An antibody Fv against a bacterial helix-turn-helix transcriptional regulator

The target was a bacterial helix-turn-helix transcriptional regulator, with this sequence: MQQGHAELQARVVLAQNMRLLRAERSLSQEALADLAGLHRTYIGAIERGERNLSIDNVERIAIALGVHITRLFQETQTPEQKP

The starting Fv, numbered sequentially along each chain, was: VH: QVQLVQSGAEVKKPGASVKVSCKVSGYTISSLYMHWVRQAPGKGLEWMGGFIDSNRKPIYAQKFQGRVTMTEDTSTDTAYMELSSLRSEDTAVYYCATIKILGEKTNYLDPWGQGTLVTVSS VL: QSVVTQPPSVSAAPGQKVTISCSGSSSNIKYTRVSWYQQLPGTAPKLLIYDDKKRPSGIPDRFSGSKSGTSATLGITGLQTGDEADYYCGTVDFKKLVRVFGGGTKLTVL

Every structure and effect described here was computed, by comparing predicted complexes, and none was measured.

The first variant, heavy-chain L102W + light-chain T32I, was strongly disfavored by the calculation against the starting design, and the model could no longer place it reliably. Light-chain T32, in CDR-L1, had rested against target S26, while heavy-chain L102, in CDR-H3, had no lasting contact. Both substitutions added bulk, so crowding was plausible, but neither could be blamed individually.

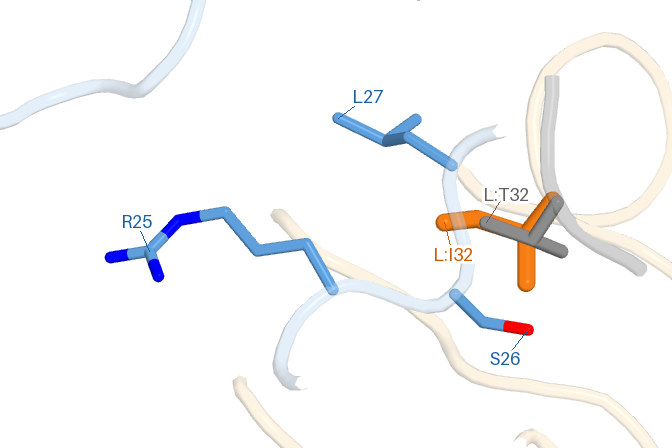
Light-chain T32I overlaid on the earlier pose near target R25, S26 and L27, with the old side chain gray, the new one orange and target residues blue. Only one of the repeated predictions is pictured each time, with dashes for its possible hydrogen bonds; only those that persist from model to model count as bonds in the text.

Heavy-chain L102E + light-chain V92R was predicted to be severely damaging, again with no dependable pose. Light-chain V92, in CDR-L3, had packed against target R25 and S26. An arginine there would bring positive charge close to R25, although the loss of the heavy-chain leucine, common to both variants so far, could equally have been responsible.

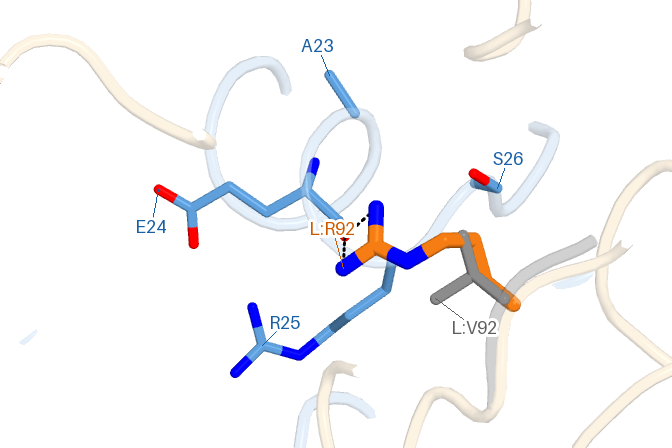
Light-chain V92R with target A23, E24, R25 and S26.

Heavy-chain E104P + light-chain F94Y also fell far below the incumbent, and its placement was uncertain. Heavy-chain E104 had formed a salt bridge with target R22, and light-chain F94 had lain against target R25, L27 and L35. Proline would remove the charge and constrain CDR-H3, whereas tyrosine would only add a hydroxyl, so the proline seemed the likelier cause.

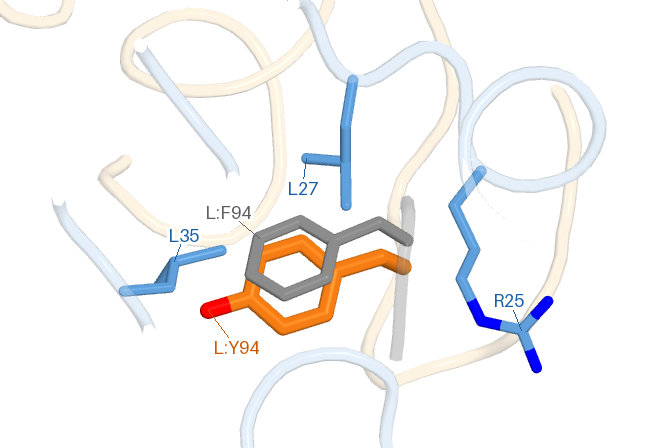
Light-chain F94Y overlaid on the earlier pose near target R25, L27 and L35.

Light-chain L97R was predicted to be tolerated, with no net gain. Like the leucine, the arginine packed on target R25, and it added a salt bridge to target E24. However, it also sat near the positive charge of R25, the pose shifted, and heavy-chain N107 lost its hydrogen bonds to the backbone of target A23 and E24. These effects may have cancelled, and the leucine stayed.

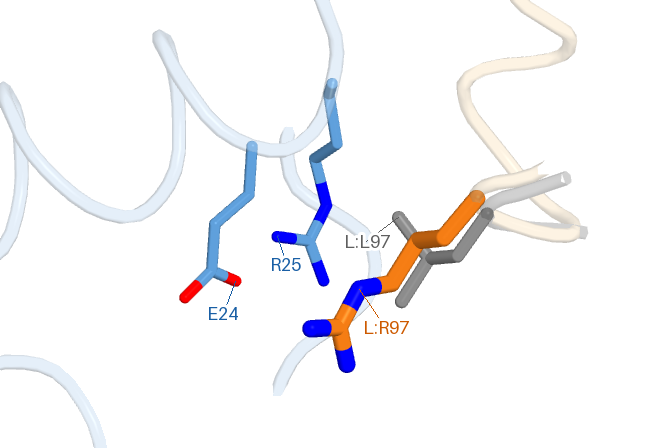
Light-chain L97R with target E24 and R25.

The calculation was indifferent to heavy-chain S54A. This CDR-H2 serine had only grazed target T76 and Q77, and the alanine made no persistent contact. The hydroxyl apparently contributed little in this pose, and the starting design remained the incumbent.

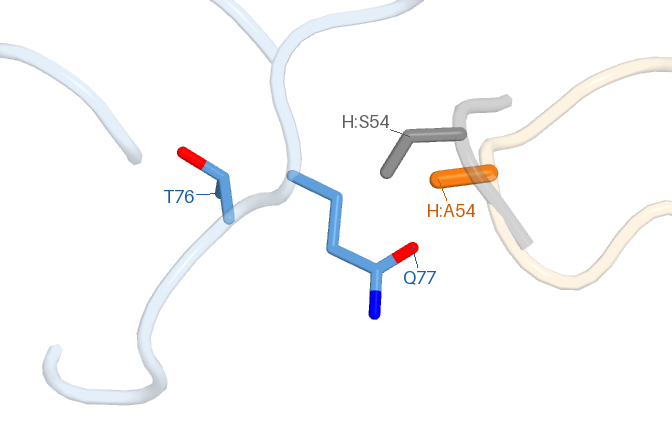
Heavy-chain S54A with target T76 and Q77.

Heavy-chain N107G + light-chain Y31K was heavily disfavored, leaving no trustworthy model of the complex. Heavy-chain N107 had hydrogen-bonded to the backbone of target A23 and E24 and touched S26. Light-chain Y31 had covered target A31, D34 and L35, with a hydrogen bond to D34. Glycine has no side chain, and lysine, though it might pair with D34, lacks a flat ring to cover a helix. Either loss could have mattered.

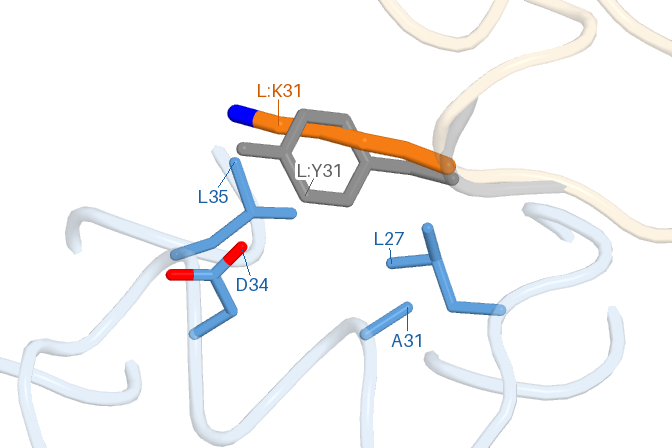
Light-chain Y31K overlaid on the earlier pose near target L27, A31, D34 and L35.

Heavy-chain E104D + light-chain T32A was predicted to be advantageous and became the incumbent. The contacts offered little explanation. The aspartate only brushed target R22, where the glutamate had made a salt bridge, and the alanine lightly touched target R25, S26 and L27 instead of packing on S26. Light-chain Y31 also lost its hydrogen bond to target D34, and light-chain R33 lost one to target S26. Shortening the acid may have eased repulsion from target E47, or the alanine may have fitted the target loop better.

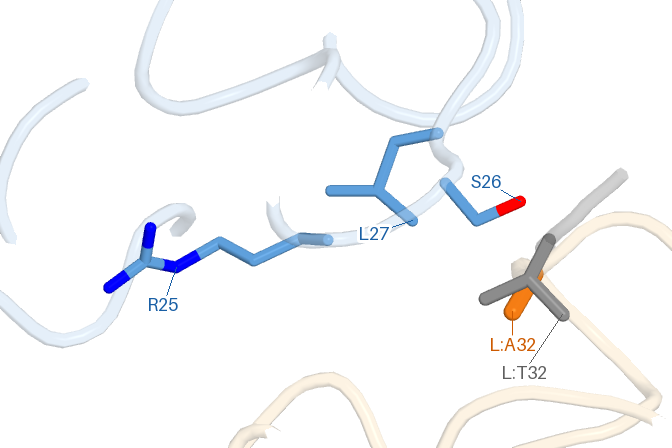
Light-chain T32A with target R25, S26 and L27.

The calculation favored heavy-chain D53T, which was carried forward. This CDR-H2 aspartate had packed against target E24, putting negative charges side by side. Threonine kept the contact without the charge, and neighboring heavy-chain I52 now packed on E24 as well. Relief of repulsion was the natural reading, and here the gain belonged to a single substitution.

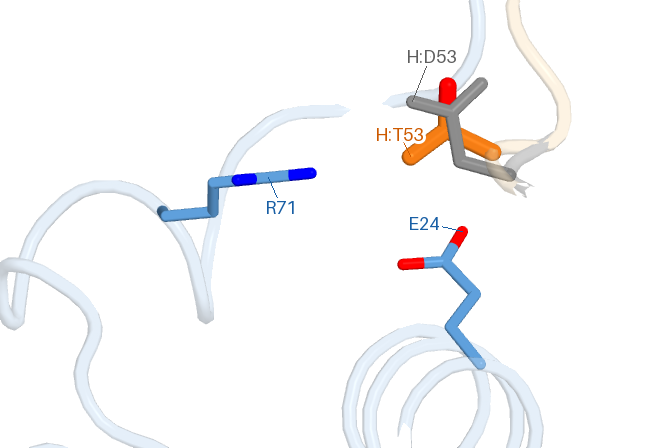
Heavy-chain D53T with target E24 and R71.

Light-chain V92A + L97M was predicted to be neutral and was not kept. The alanine retained only a faint touch on target R25 and S26, where valine had packed, while methionine lay against target E24 and R25 just as leucine had. This part of CDR-L3 seemed to allow some variation in nonpolar side chains.

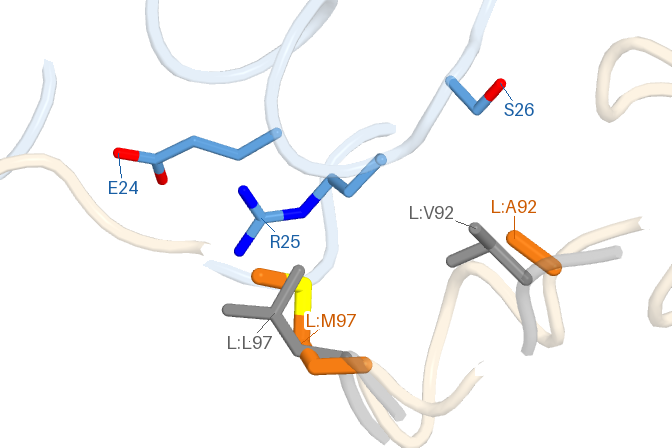
Light-chain V92A + L97M with target E24, R25 and S26.

Light-chain F94E proved highly damaging in the prediction, which found no convincing pose. The phenylalanine had covered target R25, L27 and L35. Although a glutamate might seem a good partner for R25, it would remove the ring and place a charge against the leucines. The patch therefore appeared to need a hydrophobic surface more than a complementary charge.

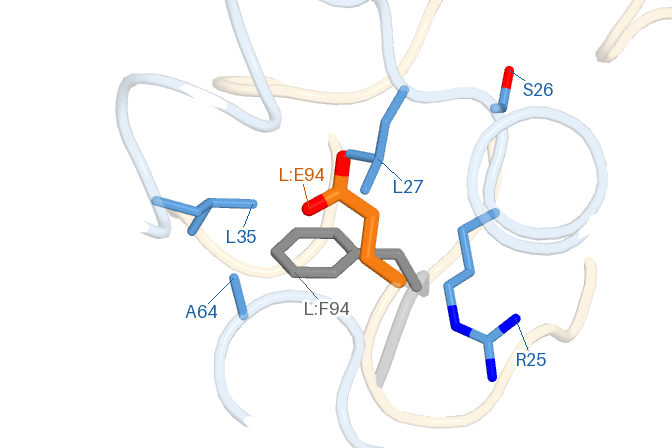
Light-chain F94E overlaid on the earlier pose near target R25, S26, L27, L35 and A64.

Light-chain F94Y, now on its own, was tolerated by the calculation but did not displace the incumbent. Tyrosine covered the same target residues, R25, L27 and L35, though light-chain V92 lost its packing on R25. Keeping the ring seemed sufficient. This also strengthened the suspicion against heavy-chain E104P in the earlier pair, although the background had since changed.

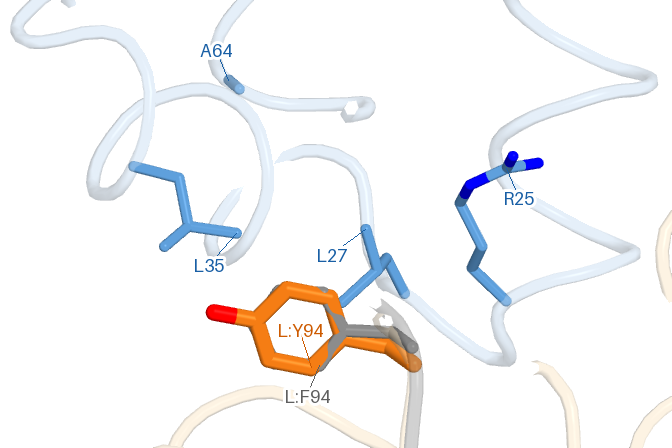
Light-chain F94Y with target R25, L27, L35 and A64.

Light-chain R33D was disfavored by the calculation. This CDR-L1 arginine had sat near target R22, so reversing its charge might have been expected to help. The aspartate kept the main-chain hydrogen bond with target S26 and gained another bond to that residue, but the packing on S26 went and the pose shifted. The arginine's packing may have been worth more than its charge cost.

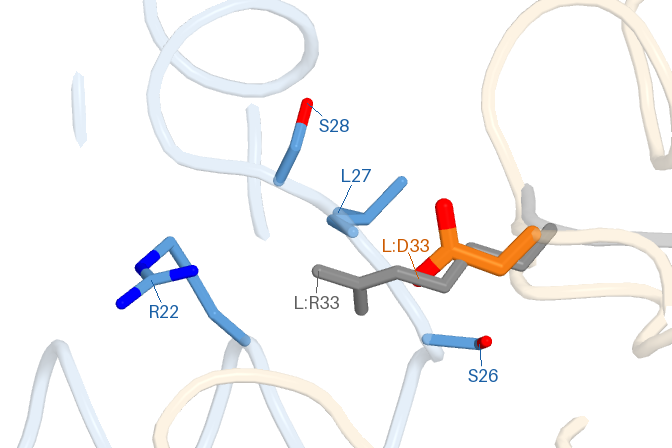
Light-chain R33D with target R22, S26, L27 and S28.

Heavy-chain N55D + T106G was favored and took over as the incumbent. Neither position, in CDR-H2 and CDR-H3 respectively, held a stable target contact before or after. Elsewhere, heavy-chain N107 gained a hydrogen bond to the backbone of target E24, and light-chain R33 came to rest on target S28. The benefit was presumably indirect. Glycine might have let the adjacent N107 settle better, but the substitutions were never separated.

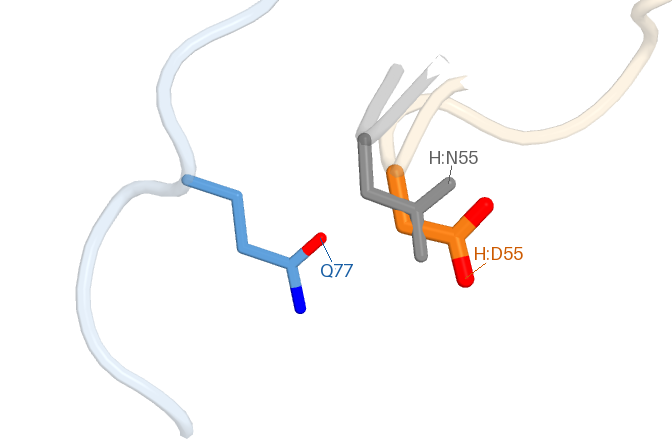
Heavy-chain N55D with target Q77.

Heavy-chain S54T + light-chain V92Q left the prediction essentially unchanged. By now heavy-chain S54 packed on target L20 and hydrogen-bonded through its backbone to target E24; threonine did the same and also reached target P79. The glutamine kept valine's packing on target R25 and S26 and added hydrogen bonds to S26 and the E24 backbone. Heavy-chain N107 gained a bond to S26, while light-chain L97 lost contact with E24. New hydrogen bonds may barely repay the cost of displacing water, and the pair was not retained.

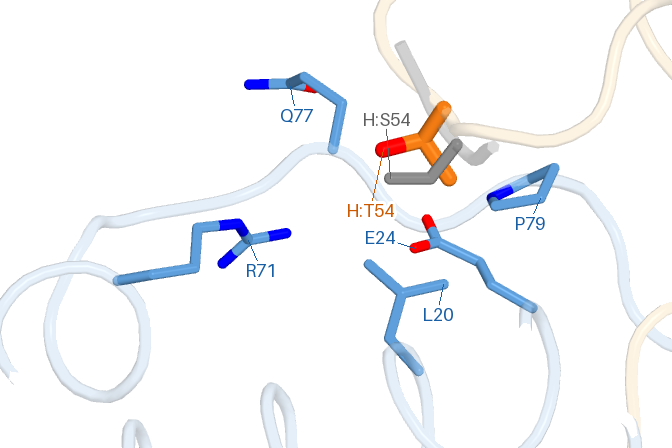
Heavy-chain S54T with target L20, E24, R71, Q77 and P79.

Light-chain A32L + R33Q was predicted to be very damaging, and the complex became too uncertain to interpret. The alanine had packed on target S26, while the arginine had hydrogen-bonded to the backbone of target S26 and L27 and leaned on S28. As with isoleucine earlier, leucine may have been too large at light-chain position 32, but losing the arginine could also have contributed.

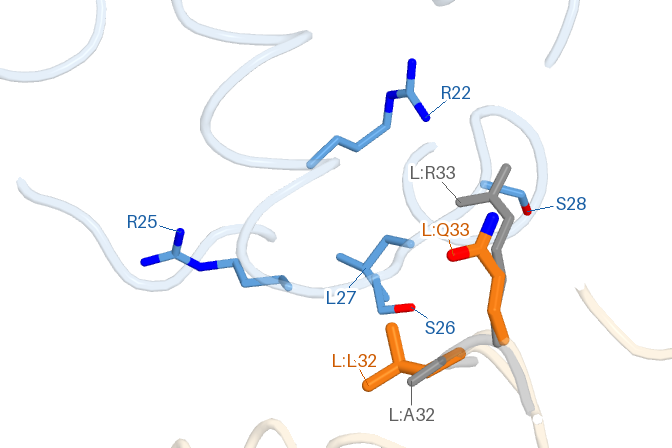
Light-chain A32L + R33Q overlaid on the earlier pose near target R22, R25, S26, L27 and S28.

Heavy-chain F51Q + N107Q was tolerated in the model, without improving on the incumbent. Heavy-chain position 51 had no regular target contact with either residue. At position 107, glutamine preserved the hydrogen bonds to the backbone of target A23 and E24 and the packing on S26, adding a bond from its own backbone to S26. Those target residues lie near a helix end, where exposed backbone carbonyls can accept hydrogen bonds from either amide.

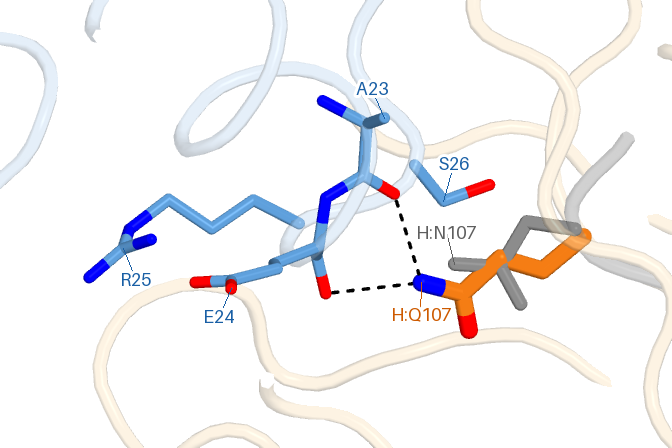
Heavy-chain N107Q with target A23, E24, R25 and S26.

The calculation disfavored heavy-chain S54T + N107T. Threonine at position 54 extended serine's contacts, packing on target L20, L21 and E24 and hydrogen-bonding to E24 and T76. Threonine at position 107, however, lost the bonds to the backbone of target A23 and E24 and the packing on S26, leaving only a bond from its backbone to S26. Since S54T had been tolerated in another pair, the missing amide was the more likely cause.

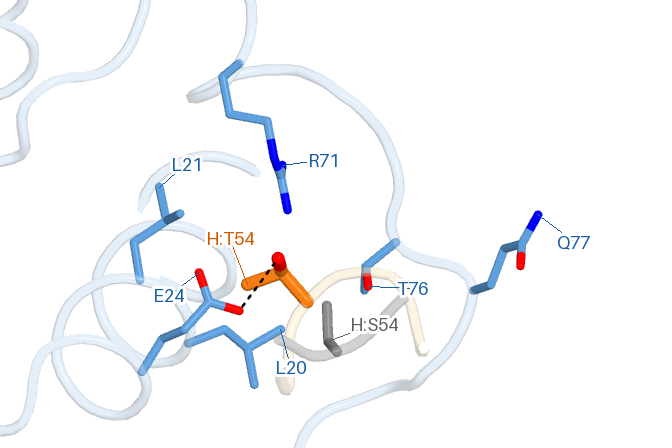
Heavy-chain S54T with target L20, L21, E24, R71, T76 and Q77.

The best design thus carried heavy-chain D53T + N55D + E104D + T106G and light-chain T32A. The calculation favored it by a wide margin over the start, although its predicted interface was only moderately confident. Its sequence was: VH: QVQLVQSGAEVKKPGASVKVSCKVSGYTISSLYMHWVRQAPGKGLEWMGGFITSDRKPIYAQKFQGRVTMTEDTSTDTAYMELSSLRSEDTAVYYCATIKILGDKGNYLDPWGQGTLVTVSS VL: QSVVTQPPSVSAAPGQKVTISCSGSSSNIKYARVSWYQQLPGTAPKLLIYDDKKRPSGIPDRFSGSKSGTSATLGITGLQTGDEADYYCGTVDFKKLVRVFGGGTKLTVL

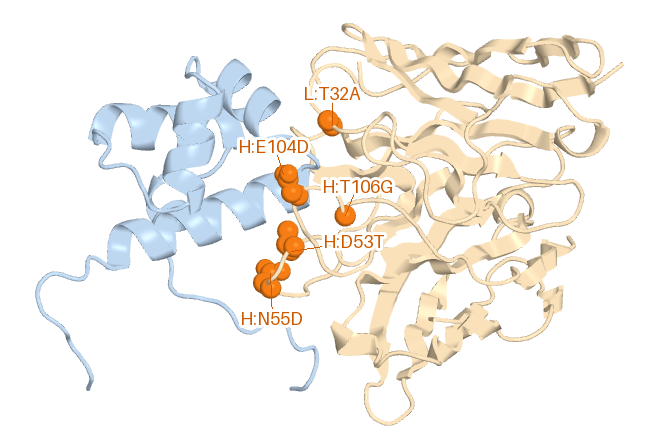
The final complex, with the target pale blue, the binder pale orange and the side chains that differ from the start as orange spheres.

Overall, the predictions favored a binder that gripped the helix end and loop from target R22 to S28 and covered the nearby L35. The clearest needs were an aromatic ring at light-chain 94, over target R25, L27 and L35, and an uncharged residue such as threonine at heavy-chain 53, beside target E24. Light-chain R33 was preferred to aspartate along the target loop, despite its proximity to R22.

Paired substitutions suggested, less firmly, an amide at heavy-chain 107 for the target backbone, a small residue at light-chain 32 against target S26, and a tyrosine at light-chain 31 over target A31, D34 and L35. They also supported keeping heavy-chain L102 and D104, which in the final model packed on target E24 and formed a salt bridge with target R22, respectively. Heavy-chain 54 and light-chain 92 and 97 allowed some variation, but extra polar contacts there brought no predicted gain. The calculations argued against acids at heavy-chain 53 and light-chain 33 and 94 and, more tentatively, against bulk at light-chain 32, arginine at light-chain 92 and proline at heavy-chain 104.